A helical minibinder for a VapC9 PIN-like protein

Our target is an archaeal VapC9 PIN-like domain-containing protein: MYVIVDTSSMLFAMESRKSAIDTVELKYPGKGILISKGVIKELSGIGSGKGKRAATARSCLEILKLKNVKVDSNTGNVDRWILSRAGESDIYCVITNDTELFNRLRFKNIAVFKLSRNGILK

Our starting design is a minibinder of 63 residues: SREEKARIGEEILTGLAKHILSLIKEAEEKEEKGEDAKEVEEETEDMIEHFPIVLRVILRALQ

Modelled complex:
């Protein structure tokens, strides 16, 4: 079983001085973590810029180098990929801090949670 | 392996430290030229604050 993590939750966690990946690993021990290449592409694009958000994205990418997450080959729009992929039987839940994506997943009866500043999944 | 994760972690931390030092130098160069260094300084502060977060992730991976 896999937990899907998107770009918004990774950035939010780092801004809150947390690792999204570690938070999920602690909450759901024994589950895999799944992202798409689209997430890496988004983080790389943000990280190529300047300022605080770029630094945040680069730090997220460094953590991903250490962590053994599963990476789907899809390089397209991350939200569209999540909406189609999250309905499959091997997906336990989705973690996103994007309110629009959260609401769309809830409407489809897909298990979805937001990451709080305290590292709690709601 | 634990030894491989420790090597990767060391490379990550070394890279972060080198990047922070290069940003500090860039900010100093801008200040000497009378240029606005605020964006570079803000980026530097964030990367310094990320260092302990990344270190904790590494230490947890070694357990």
């Amino acid at each position: 079983m896999y937990v899907i993590v998107d770009t918004s939750s990774m950035l939010f966690a780092m801004e809150s001085r947390k690792s999204a990946i570690d938070t999920v690993e602690l909450k759901y021990p024994g589950k895999g973590i799944l992202i798409s290449k689209g997430v890496i592409k988004e983080l790389s694009g943000i990280g190529s810029g300047k300022g605080k958000r770029a630094a945040t994205a680069r730090s997220c990418l460094e953590i991903l180098k250490l962590k053994n997450v599963k990476v789907d080959s899809n390089t397209g729009n991350v939200d569209r990929w999540i909406l189609s992929r999250a309905g499959e039987s091997d997906i336990y839940c989705v973690i996103t801090n994007d309110t629009e994506l959260f609401n769309r997943l809830r409407f489809k009866n897909i298990a979805v949670f937001k990451l709080s500043r305290n590292g709690i999944l709601k | 392996s634990r030894e491989e994760k420790a090597r990767i972690g060391e490379e990550i931390l070394t890279g972060l430290a080198k990047h922070i030092l290069s940003l500090i130098k860039e900010a100093e160069e801008k200040e000497e030229k009378g240029e606005d260094a605020k964006e570079v300084e803000e980026e530097t502060e964030d990367m310094i604050e990320h260092f302990p977060i990344v270190l904790r992730v590494i230490l947890r991976a070694l357990q």

The site is mostly helical. The target offers nonpolar side chains at M14, A55, I63 and L66, positive charges at R17, K52 and R58, and negative charges at D22, E25 and E62. The binder lays its second helix across this surface, with a few contacts from its first.

Each step makes one change to the best design so far, which we call the parent. The structures and binding effects, however plausible, are all computed rather than measured.

Step 1. We begin with E43H, in the binder's second helix, and predicted binding gets worse. In the parent, E43 forms a salt bridge with target R58 and a hydrogen bond to the backbone of target G51, in a loop. The variant cannot be placed reliably, but a mostly neutral histidine is presumably a poorer partner for arginine.

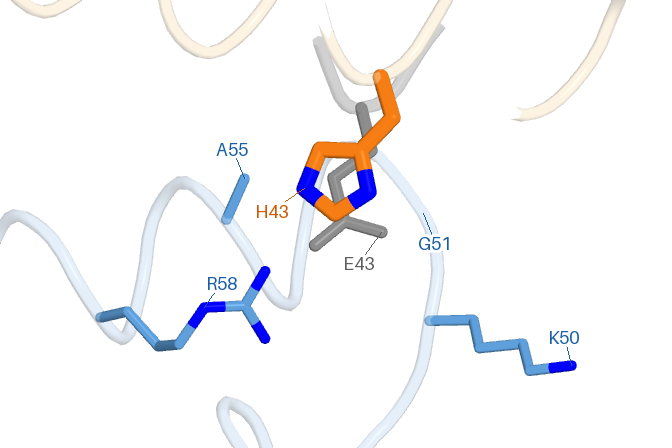
E43H is shown with the old side chain in gray, the new one in orange, and target K50, G51, A55 and R58 in blue. Here and below, any dashes link polar atoms that lie close in one sampled model; the description keeps to bonds found in a majority of the models.

Step 2. If we make E43D instead, the parent remains the better predicted binder by far. Aspartate keeps the charge but is one carbon shorter. With no dependable model of this complex, we can only infer that reaching target R58 and G51 takes glutamate's length.

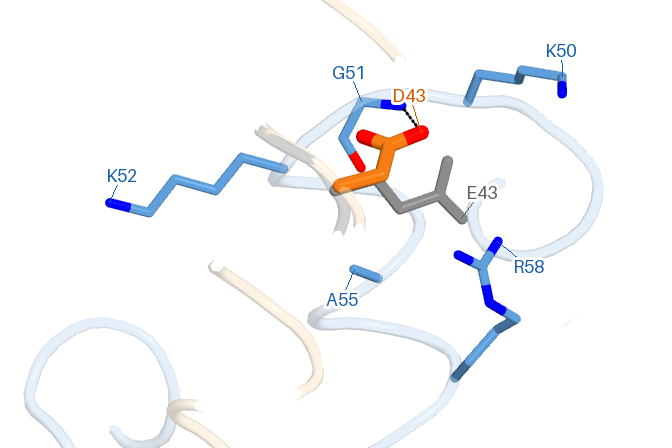
E43D appears with target K50, G51, K52, A55 and R58.

Step 3. For H50P, computed affinity is far lower than the parent's. Binder H50 sits in the middle of the interface, against target M14, A55, T56 and S59, and hydrogen-bonds to that serine. The variant's position is uncertain. Proline cannot supply that bond, and it probably distorts the helix that carries most of the contacts.

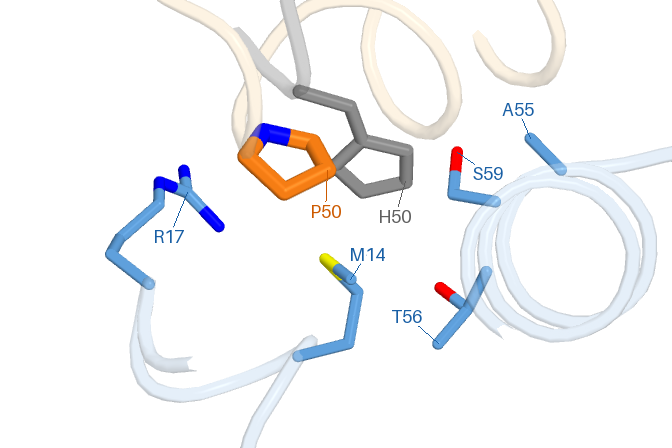
H50P is laid onto the parent's pose, beside target M14, R17, A55, T56 and S59.

Step 4. With I12K in the first helix, the design is predicted to bind much worse. The parent's isoleucine rests against target E62, so you might expect a lysine to find a salt bridge there. Yet no convincing complex emerges, which suggests that nonpolar packing matters more here than an opposite charge.

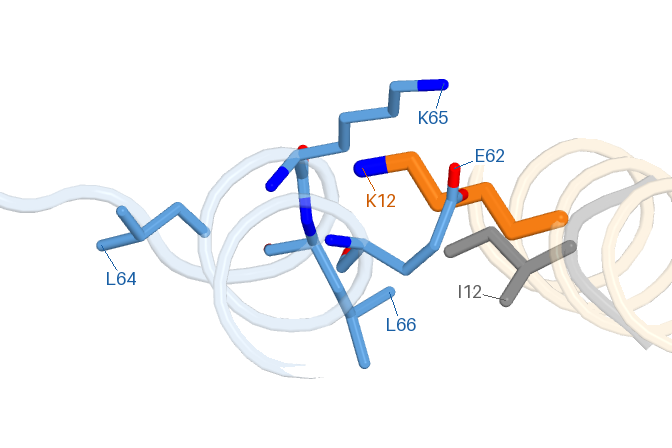
I12K is overlaid on the parent's pose, with target E62, L64, K65 and L66.

Step 5. Make R60E, near the end of the second helix, and the parent comes out far ahead in predicted binding. R60 forms salt bridges with target D22 and E25 and leans on L26, although the target's positive K67 is also close. The variant has no settled placement, probably because glutamate turns attraction to those acids into repulsion.

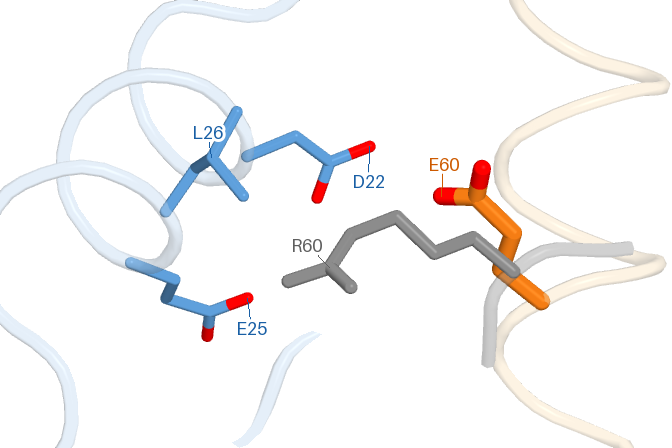
R60E is drawn with target D22, E25 and L26.

Step 6. The H19V variant has a much lower modelled affinity. H19, on the binder's first helix, lies against target R58. Valine is shorter and less comfortable in a helix, and either could matter. Without a trustworthy structure of the variant, though, that contact does not explain so large a loss.

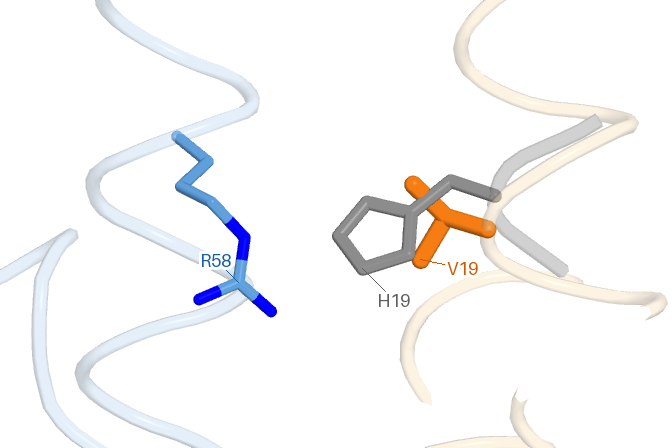
H19V is shown near target R58.

Step 7. With V57A in place, we have a design expected to bind worse. V57, on the second helix, fits against target D22 and I63. The model is unsure where the variant sits, but alanine plausibly leaves that space underfilled.

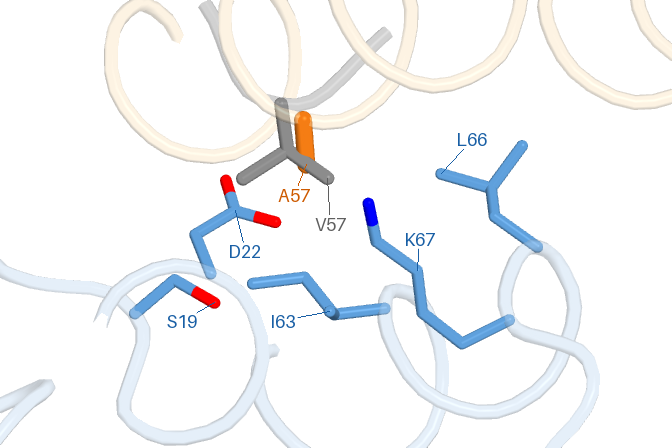
V57A appears with target S19, D22, I63, L66 and K67.

Step 8. If we make H50N, the parent is the better predicted binder. Asparagine keeps the hydrogen bond to target S59 and the contact with M14, but loses the ring's contacts with A55 and T56. Binder D46 now engages those two residues, and binder E39 meets target K50. These gains apparently cannot make up for the ring's packing.

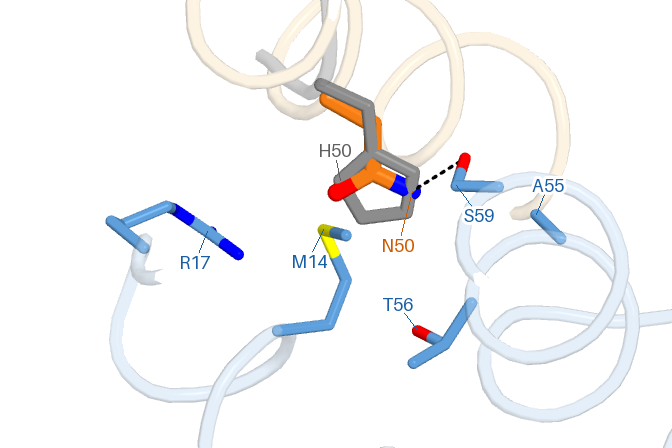
H50N is drawn with target M14, R17, A55, T56 and S59.

Step 9. For I53V, on the second helix, computed affinity is higher, and this variant becomes the parent. Isoleucine touches target M14 and R17, while valine keeps both and adds K18. A smaller side chain making a new contact suggests that the helix settles a little differently against this loop.

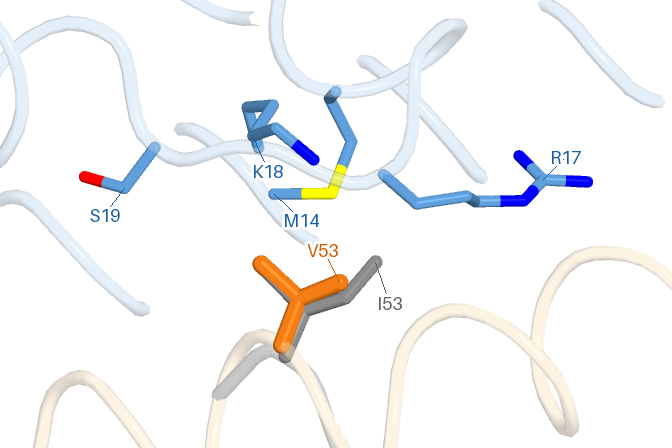
I53V is shown with target M14, R17, K18 and S19.

Step 10. With I58V added, predicted binding is about the same, so we keep the parent. Either side chain at this second-helix position meets target L66, and in the variant binder K5 touches that leucine too. Isoleucine's extra carbon seems dispensable, or the new contact may compensate for it.

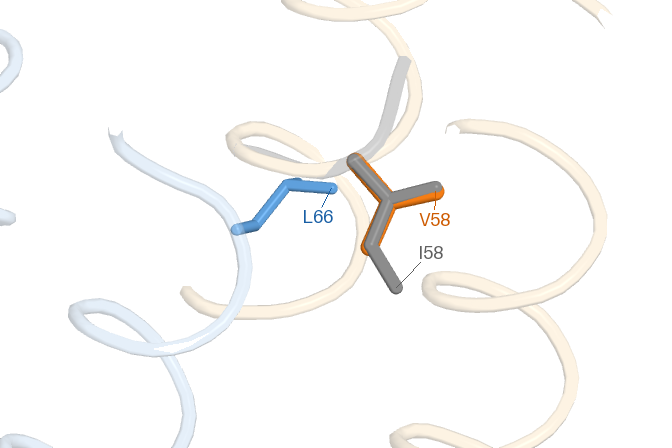
I58V appears beside target L66.

Step 11. Make V57K, and the parent is by far the stronger binder in the prediction. Valine's neighbors are target D22 and I63, and although lysine could in principle pair with the acid, the variant finds no reliable fit. Taken with the alanine result, this suggests a need for a nonpolar side chain with some bulk.

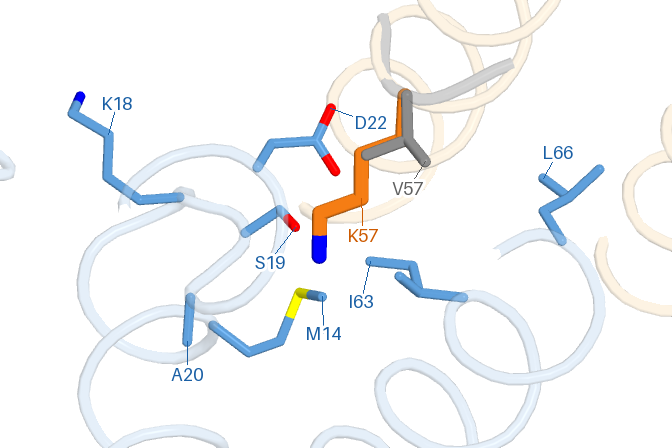
V57K is laid onto the parent's pose, among target residues including M14, K18, D22, I63 and L66.

Step 12. The V54L variant has a higher modelled affinity, and we carry it forward along with V53. From the second helix, V54 only grazes target I63, whereas leucine reaches farther and sits properly against it. The likely benefit is more buried nonpolar surface, perhaps helped by leucine's preference for helices.

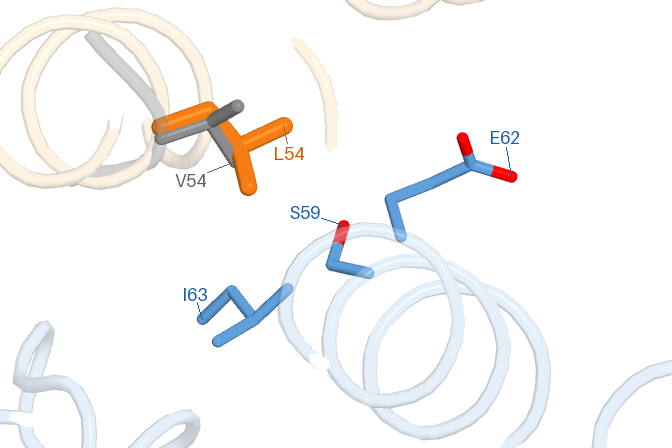
V54L is drawn with target S59, E62 and I63.

Step 13. With R56K in place, the design is expected to bind about as well as the parent, which we retain. R56, also on the second helix, just brushes target R17, and lysine makes no lasting contact with the target. That fits a peripheral position where either positive side chain will do.

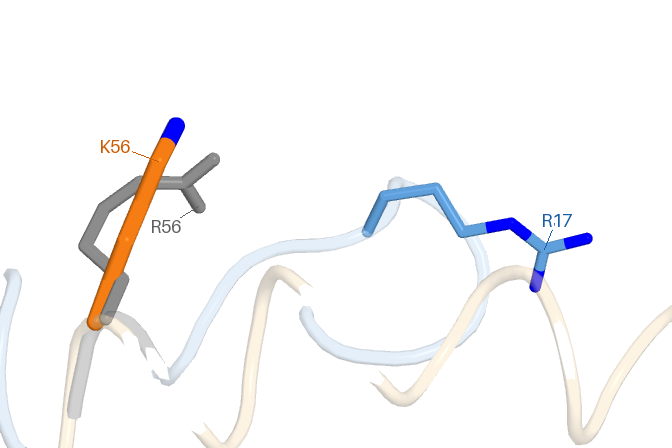
R56K is shown with target R17.

Step 14. If we make D46A, the variant outperforms the parent in predicted binding and takes its place. In the parent's second helix, D46 lies against target K52 and forms a salt bridge with R17. Alanine keeps only the K52 contact. Binder E42 also loses its packing against target K52, as does binder E49 against target R17, though the E49 salt bridge remains. These losses do not explain the gain. Alanine may stabilize the helix, or spare the cost of stripping water from a charge.

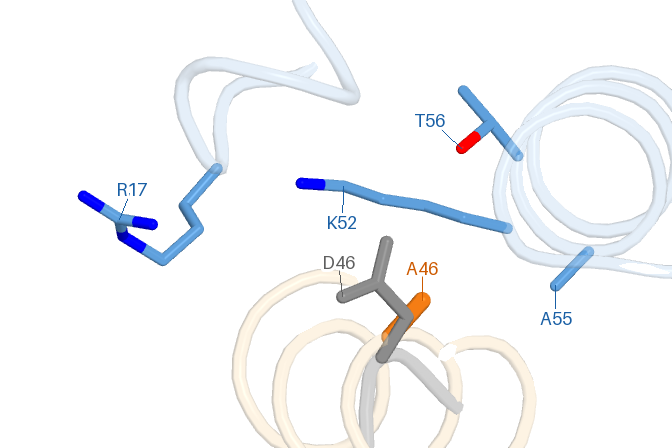
D46A appears with target R17, K52, A55 and T56.

Step 15. For A46L, computed affinity is lower, so alanine stays. Leucine still touches target K52, and binder E49 regains its packing against target R17. However, binder E39 loses contact with target K50 and G51, and binder E43 loses its hydrogen bond to the G51 backbone. The larger side chain may be nudging the helix away from that loop.

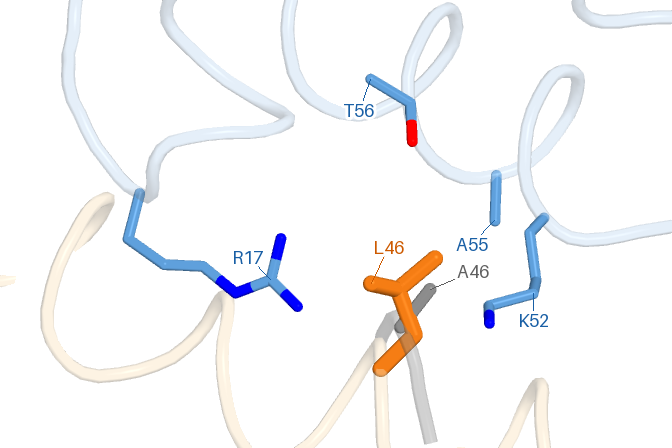
A46L is drawn with target R17, K52, A55 and T56.

Step 16. With V53I, which restores the starting residue, predicted binding is about the same, and the parent keeps valine. Isoleucine holds on to target M14 and R17 and gives up K18. The advantage of valine in step 9 is no longer evident with L54 and A46 present, so it may depend on the surrounding sequence.

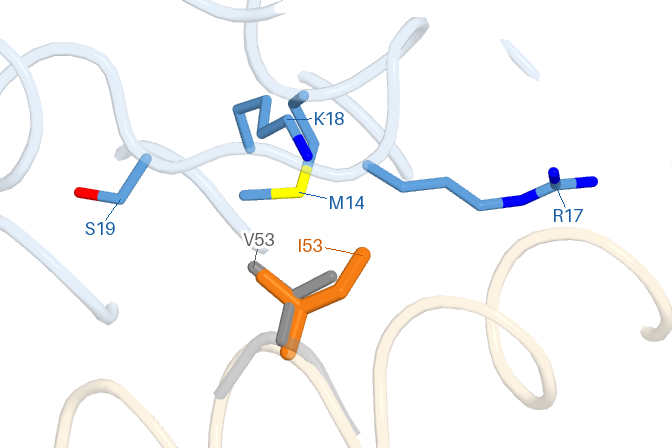
V53I is shown with target M14, R17, K18 and S19.

The best design overall carries I53V, V54L and D46A. It is predicted to bind far better than the start, and its interface is modelled with confidence.

Here is its sequence: SREEKARIGEEILTGLAKHILSLIKEAEEKEEKGEDAKEVEEETEAMIEHFPVLLRVILRALQ

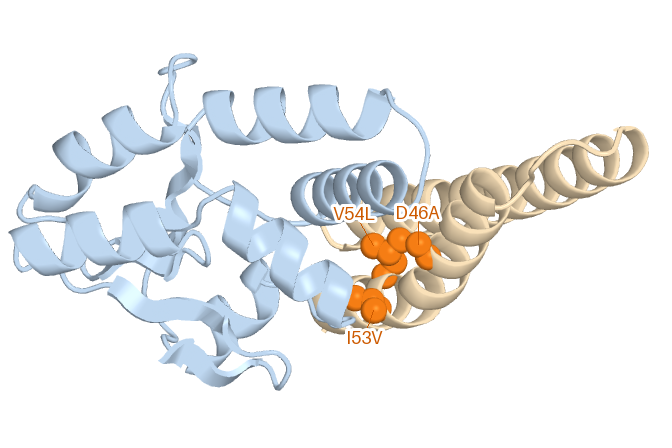
The whole final complex has the target in pale blue and the binder in pale orange, with binder A46, V53 and L54 as orange spheres.

So what does this target want from a binder? The predictions favor a helix with matching charges toward both ends of the site. At one end, binder E43 has the length and charge to engage target R58 and the G51 backbone. At the other, binder R60 pairs with target D22 and E25. Between them, binder E49 pairs with target R17, and binder H50 combines ring packing with a hydrogen bond to target S59.

Around these, the predictions favor nonpolar side chains sized to their spaces: leucine at 54 and valine at 57 against target I63, isoleucine at 12 against target E62 and L66, and a small alanine at 46 beside target K52. Positions 53 and 58 can take valine or isoleucine, although valine does better at 53 in one background. Histidine is preferred to valine at 19, for reasons that remain unclear.

They disfavor shortening or neutralizing the binder's acid at 43, reversing the charge at 60, and trading the ring at 50 for asparagine or, especially, proline. They also argue against leucine's bulk at 46, shrinking 57 to alanine, and putting lysine at 12 or 57, even with a target acid close by.